Tuning an antibody against a DUF4440 domain protein

A surface crowded with charges is an awkward thing to grip. Each charged group that an antibody covers gives up some water and needs a suitable partner in return. This site, on a DUF4440 domain-containing protein from Gammaproteobacteria, mixes acidic and basic side chains with small hydrophobic patches, so a residue that suits one neighbour may repel the next.

The target sequence: MHTSLKKKLVELELYLLKADVRVSVQDLDQLIHDDFLEFGGSGISFGKKEVLKQLPREKCPEFSATAFELRHLSCDVAQLVYRATMKKPGEFITRYSLRSSLWRKSQGRWQMIFHQGTPCEPF

The starting antibody Fv: VH: EVQLVQSGAEVKKPGESLKISCKGSGYDFINFWLGWVRQMPGKGLEWMGDILPLNSEITYSEKFKVQVTISADKSISTAYLQWSSLKASDTAMYYCARYPQENSPKPEDQSEYWGQGTLVTVSS VL: DIVMTQTPLSLSVTPGQPASISCRSSQSVVFDDGNTRLHWYLQKPGQSPQLLIYKVSNRASGVPDRFSGSGSGTDFTLKISRVEAEDVGVYYCSQDVLLKETFGQGTKVEIK

Co-folded model of the target and the binder:
Amino acid sequence: MHTSLKKKLVELELYLLKADVRVSVQDLDQLIHDDFLEFGGSGISFGKKEVLKQLPREKCPEFSATAFELRHLSCDVAQLVYRATMKKPGEFITRYSLRSSLWRKSQGRWQMIFHQGTPCEPF
Amino acid sequence: EVQLVQSGAEVKKPGESLKISCKGSGYDFINFWLGWVRQMPGKGLEWMGDILPLNSEITYSEKFKVQVTISADKSISTAYLQWSSLKASDTAMYYCARYPQENSPKPEDQSEYWGQGTLVTVSS
Amino acid sequence: DIVMTQTPLSLSVTPGQPASISCRSSQSVVFDDGNTRLHWYLQKPGQSPQLLIYKVSNRASGVPDRFSGSGSGTDFTLKISRVEAEDVGVYYCSQDVLLKETFGQGTKVEIK
Repeated sequence: MHTSLKKKLVELELYLLKADVRVSVQDLDQLIHDDFLEFGGSGISFGKKEVLKQLPREKCPEFSATAFELRHLSCDVAQLVYRATMKKPGEFITRYSLRSSLWRKSQGRWQMIFHQGTPCEPF
Repeated sequence: EVQLVQSGAEVKKPGESLKISCKGSGYDFINFWLGWVRQMPGKGLEWMGDILPLNSEITYSEKFKVQVTISADKSISTAYLQWSSLKASDTAMYYCARYPQENSPKPEDQSEYWGQGTLVTVSS
Repeated sequence: DIVMTQTPLSLSVTPGQPASISCRSSQSVVFDDGNTRLHWYLQKPGQSPQLLIYKVSNRASGVPDRFSGSGSGTDFTLKISRVEAEDVGVYYCSQDVLLKETFGQGTKVEIK
């Protein structure tokens, strides 16, 4: 069975949430586009340098991600939208968000070029 | 054991060039950010910039970005700080430091390590 | 750039007595993950700086429990419950919330 683009990009999105990947600067560098931009849920904006610098220096939260939908924007650009929960280590509060990522393909490899999380009510 | 060993003290004249080094060992050099910190005699710490040797990504302090060049040589696990033309005001102690990776399963990766410092004296 | 302001700049403390150092940031040092990236360093005489406290209140490995950090917003405090001779040196707060780091001016702690 041919692996759909949705399944491939969902696997890459979930891979970036794993603790052992988030400490791997090499894996992050390969999966994150040089022009990466994130609008964080707290209202700050940051790029690839911050990701490579900060993720290895943070304890990995507990994540769940569900309800993925893929939008083909072009042959080389796709958008994933989904629902996520996040629970920081040592906290009891679960944070809920709607997520959007843009993935770009070049030379046969997909990299994330944009991510945004919007805080939302529990679902 | 993680170590950052810096090159020896330098005595220079104004206008001379200089390249000092920081050699990392006991860890995966290219995958860690390495920063440079200046301390002028009797003064506090000033962050100058850092580098990720994996891809040569560099961030400079605005104060230092036209004053120095940061680089690394992955093949010998060494980072560099260099001046094309030294000034007397460059007289200081210079430290390198490796940033921690808190999420690493290896305890030695979770700590911050500093080099011993390189004293640079620039006088006529 | 984020300016870090320490007070006092100098302390002279009798052994066994407490010490307290304040640090104020010119703007928020909270990253998107909710962590406040405010740290404390000690530089003992003739030595390289060493990390004491990271992210406001977490003691670095090997740091005695007489050292504690607290604070929120832009106001932070390092406390030493009982100062010992080995605690002499210069204490720095720092922030690294984004790409660029900055240090406070330092607080020199001496024993009377």

Every structure and binding outcome here is a model's prediction, and none is an experimental measurement. HC and LC mark the antibody's heavy and light chains, and numbering runs sequentially along each chain shown.

Q: Does LC R37Y enhance binding to the target?

A: No, it is predicted to reduce binding. In CDR-L1, LC Arg37 lies against target Gln54 and hydrogen-bonds to it, though it also sits near the positive charge of target Arg57. Tyrosine would remove that repulsion, but may be unable to reproduce the bond. This candidate cannot be placed reliably on the target, so the explanation is tentative. The starting design remains the current lead.

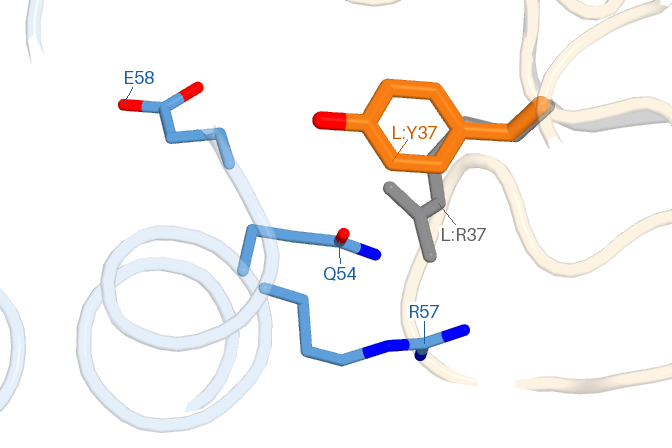
LC R37Y beside target Gln54, Arg57 and Glu58, with the old side chain in gray, the new one in orange and target residues in blue. The close-ups each come from a single predicted structure, whose polar contacts are dashed; a bond that most other predictions lack is treated as absent in the text.

Q: What does LC L98S do to complex formation?

A: Complex formation is predicted to be disfavoured. LC Leu98, in CDR-L3, only grazes target Glu50, Lys53 and Gln54, and the serine candidate yields no trustworthy bound structure. The contacts do not explain the loss, although leucine might help shape the loop. It stays.

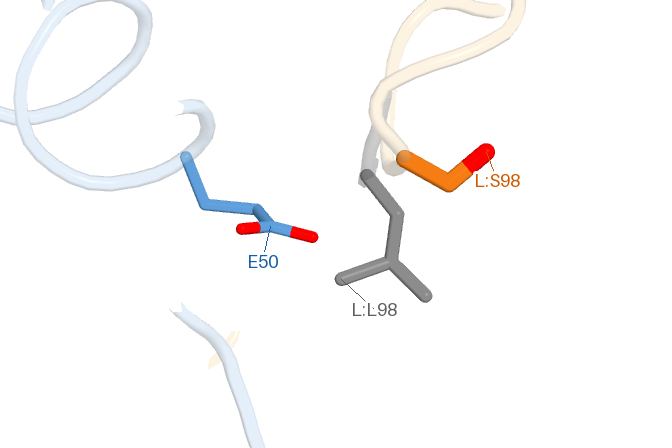
LC L98S near target Glu50.

Q: Rate HC L54Y: helps, hurts, or neutral?

A: It helps, by prediction. HC Leu54, in CDR-H2, rests against target Val25, Gln26 and Asp29. Tyrosine keeps that packing and hydrogen-bonds to Asp29, while HC Asn55 loses its own bond to that residue. HC Asn31 also gains packing against target Val25 and bonds to the backbone of Val23 and Val25. A ring with a polar tip plausibly suits this partly oily, partly acidic patch. The candidate becomes the current lead.

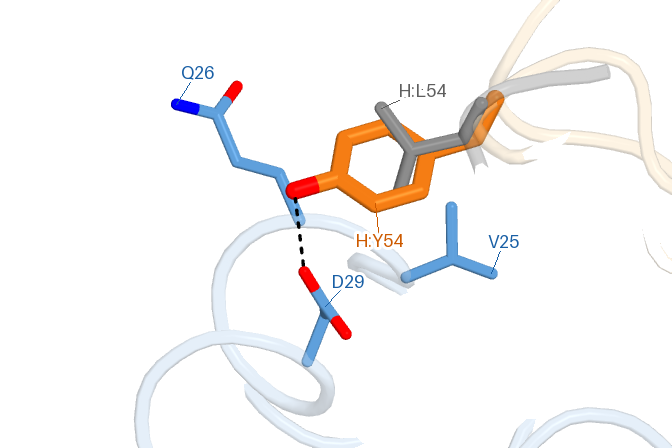
HC L54Y with target Val25, Gln26 and Asp29.

Q: Does HC Y54V enhance binding?

A: No, modelled binding is weaker. Valine touches only target Gln26, giving up Val25 and Asp29. HC Asn55 recovers its bond to target Asp29, but that apparently cannot make up for the shorter side chain. Tyrosine is retained.

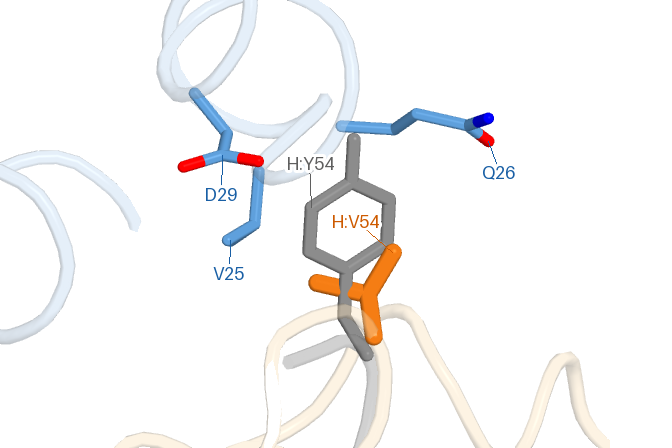
HC Y54V with target Val25, Gln26 and Asp29.

Q: How does LC F31L affect complex formation?

A: It is predicted to leave it about the same. LC Phe31, in CDR-L1, leans on target Ile44 and Gln54, whereas leucine merely brushes Gln54 and Glu58. Neighbouring LC Asp32 loses its packing against target Phe46 but also escapes the like charge of target Glu38, so losses and gains may cancel. The current lead keeps phenylalanine.

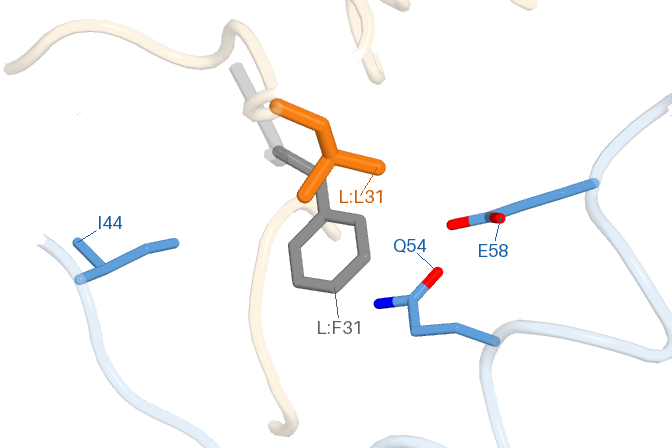
LC F31L with target Ile44, Gln54 and Glu58.

Q: Does HC Y99D help, hurt, or make no difference?

A: It is predicted to help. HC Tyr99, in CDR-H3, sits against target Arg57, while aspartate makes only glancing contact with target Lys53 and Arg57. A negative charge near these basic residues may be worth more than the ring's packing. Along the loop, HC Asn103 gains a backbone hydrogen bond with target Pro56, and HC Gln101 lets go of target Val23. The edit is carried forward.

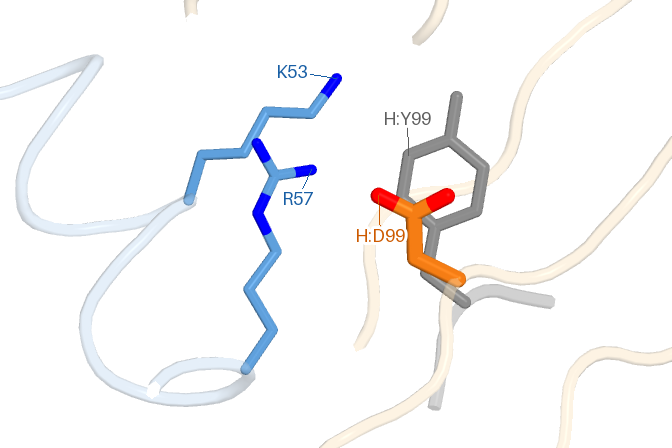
HC Y99D with target Lys53 and Arg57.

Q: Does HC N31Y enhance binding?

A: No, it reduces predicted binding. HC Asn31, in CDR-H1, hydrogen-bonds to the backbone of target Val23 and Val25. Tyrosine still touches Val25 but trades those bonds for one to target Gln26, and HC Trp33 loses its bond to the backbone of target Leu52. The compact amide probably fits this stretch of main chain better, and it stays.

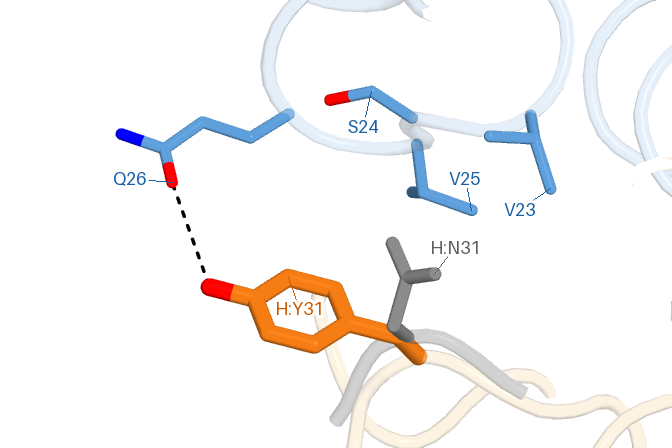
HC N31Y with target Val23, Ser24, Val25 and Gln26.

Q: What is the effect of LC D33N on complex formation?

A: Complex formation is predicted to be favoured. LC Asp33, in CDR-L1, presses against target Glu58, acid against acid, while its backbone bonds to target Lys88. Asparagine is similar in size but neutral, and only skims both. Target Glu58 now takes a hydrogen bond from LC Asn35 and forms a salt bridge with LC Arg37. Relief of repulsion is the likely benefit, and the edit joins the current lead.

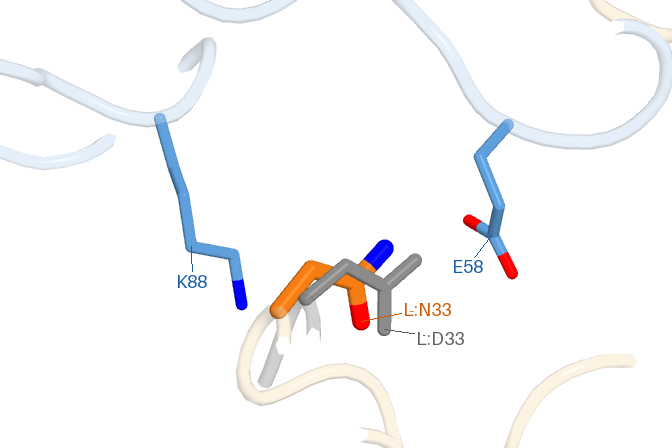
LC D33N with target Glu58 and Lys88.

Q: Rate LC N33R: helps, hurts, or neutral?

A: It hurts in the model. Where asparagine made light contact, arginine forms a salt bridge with target Glu58 and reaches target Met86. However, it also approaches the positive target Arg22, and LC Asp32 loses its hydrogen bonds to target Ser42. Those costs seem to outweigh the new charge pair, so asparagine remains.

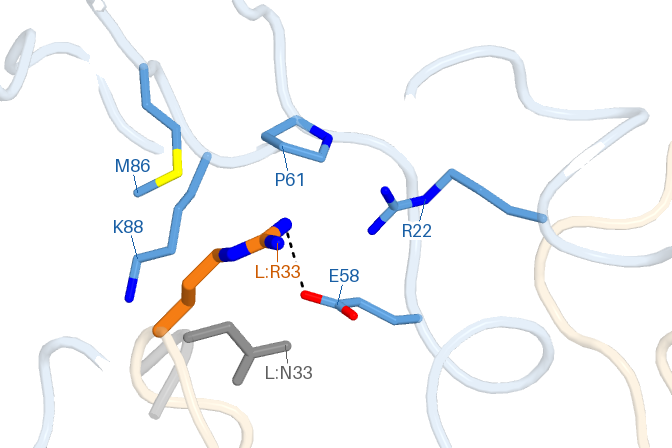
LC N33R with target Arg22, Glu58, Met86 and Lys88.

Q: Does HC Y54N enhance binding?

A: No, binding is expected to fall. Asparagine keeps contact with target Val25 but loses Gln26 and Asp29, leaving HC Asn55 to bond to the latter. Polarity without the ring's reach appears insufficient. The current lead is unchanged.

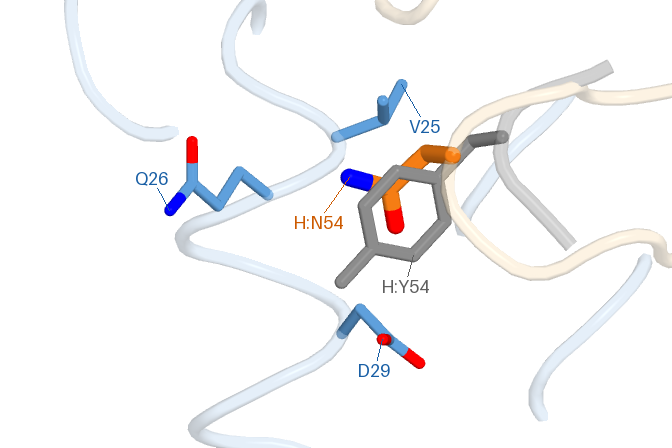
HC Y54N with target Val25, Gln26 and Asp29.

Q: What does HC N103G do to complex formation?

A: The prediction is that it favours it. HC Asn103, in CDR-H3, contacts target Val23 and Lys59 and pairs backbone to backbone with target Pro56. Glycine gives up the packing, keeps that bond and adds another to the backbone of target Glu58. HC Asp99 also gains a salt bridge with target Arg57, although LC Asn35 releases Glu58. Glycine's flexibility may let the loop settle along the target's main chain. This candidate becomes the current lead.

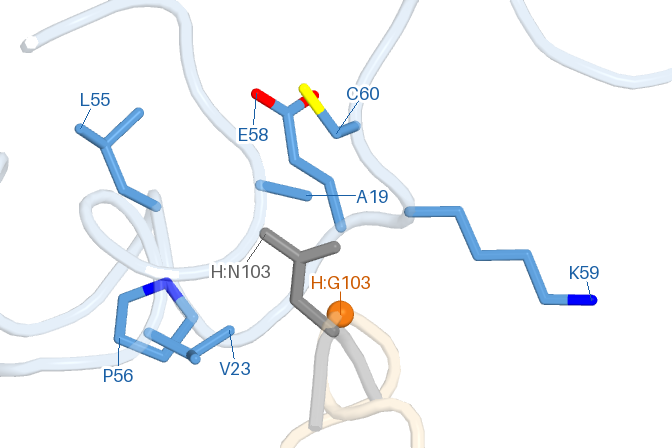
HC N103G with target Val23, Pro56, Glu58 and Lys59.

Q: Is LC L99G helpful, harmful, or neutral?

A: Roughly neutral, as computed. LC Leu99, in CDR-L3, lies across target Lys49, Glu50 and Lys53, and its backbone bonds to Lys53. Glycine loses the packing but keeps that bond and adds a backbone bond to Glu50, which may compensate. Leucine is kept.

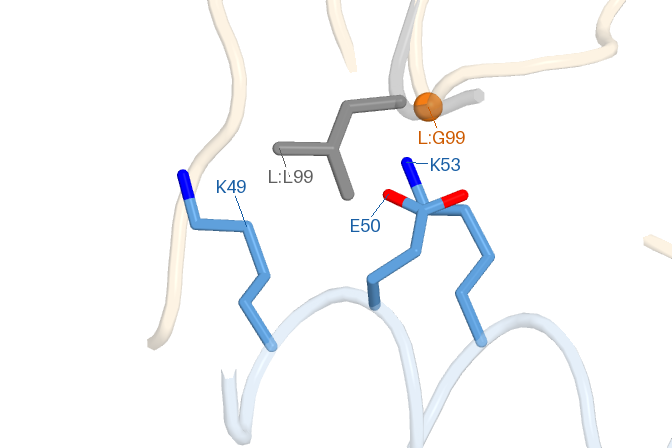
LC L99G with target Lys49, Glu50 and Lys53.

Q: Does LC L99F enhance binding?

A: No, predicted binding is essentially unaltered. Phenylalanine keeps the backbone bond to target Lys53 and shifts its packing from Lys49 toward Gln54 and Arg57. Meanwhile, salt bridges from HC Glu57 to target Lys49 and from HC Asp99 to target Arg57 disappear, perhaps offsetting the broader contact. The edit is not carried forward.

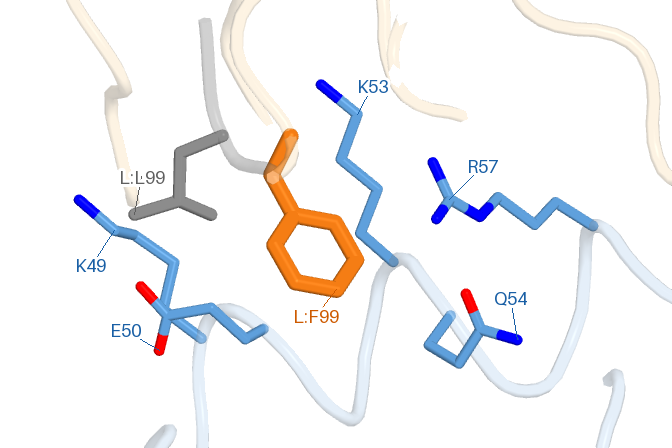
LC L99F with target Lys49, Glu50, Lys53, Gln54 and Arg57.

Q: How does HC Y54H affect complex formation?

A: It is predicted to leave it largely unaffected. Like tyrosine, histidine covers target Val25, Gln26 and Asp29 and hydrogen-bonds to Asp29, suggesting that either polar ring can do the job. The current lead retains tyrosine.

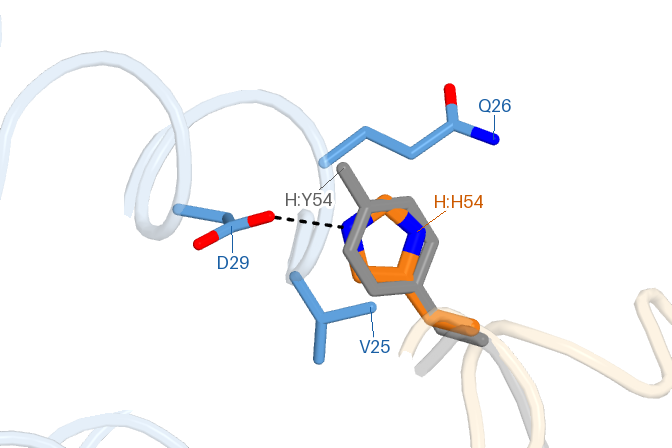
HC Y54H with target Val25, Gln26 and Asp29.

The best design overall combines HC L54Y, HC Y99D, HC N103G and LC D33N, and is predicted to bind far better than the start.

Its sequence: VH: EVQLVQSGAEVKKPGESLKISCKGSGYDFINFWLGWVRQMPGKGLEWMGDILPYNSEITYSEKFKVQVTISADKSISTAYLQWSSLKASDTAMYYCARDPQEGSPKPEDQSEYWGQGTLVTVSS VL: DIVMTQTPLSLSVTPGQPASISCRSSQSVVFDNGNTRLHWYLQKPGQSPQLLIYKVSNRASGVPDRFSGSGSGTDFTLKISRVEAEDVGVYYCSQDVLLKETFGQGTKVEIK

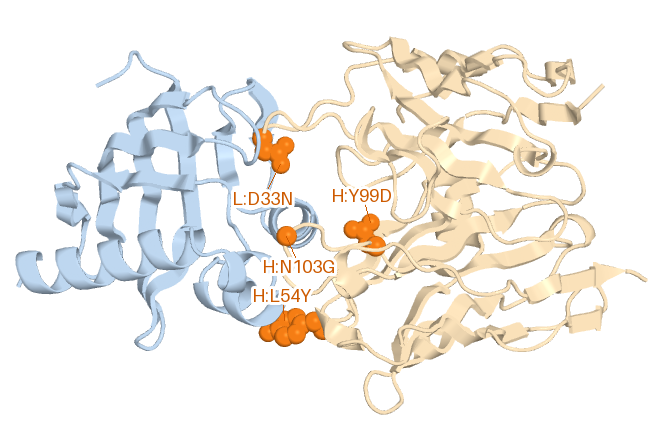
The final complex, with the target in pale blue, the antibody in pale orange and side chains that differ from the start as orange spheres.

What does this target want? Around target Val25 and Asp29, the predictions favour a hydrogen-bonding ring at HC position 54, either tyrosine or histidine, and a compact amide at HC position 31. For the basic patch they favour acids: in the final model, HC Glu57, Asp50 and Asp99 pair with target Lys49, Lys53 and Arg57 respectively, and LC Asp96 also engages Arg57. Near target Glu58, they favour neutral asparagine at LC position 33 and glycine at HC position 103, which pairs with the target's backbone.

The predictions also favour keeping LC Arg37 and Leu98, while LC positions 31 and 99 tolerate the replacements tried. They argue against smaller, ringless side chains at HC position 54, a bulky ring at HC position 31, and either charge at LC position 33, where target Glu58 and Arg22 can each bring repulsion.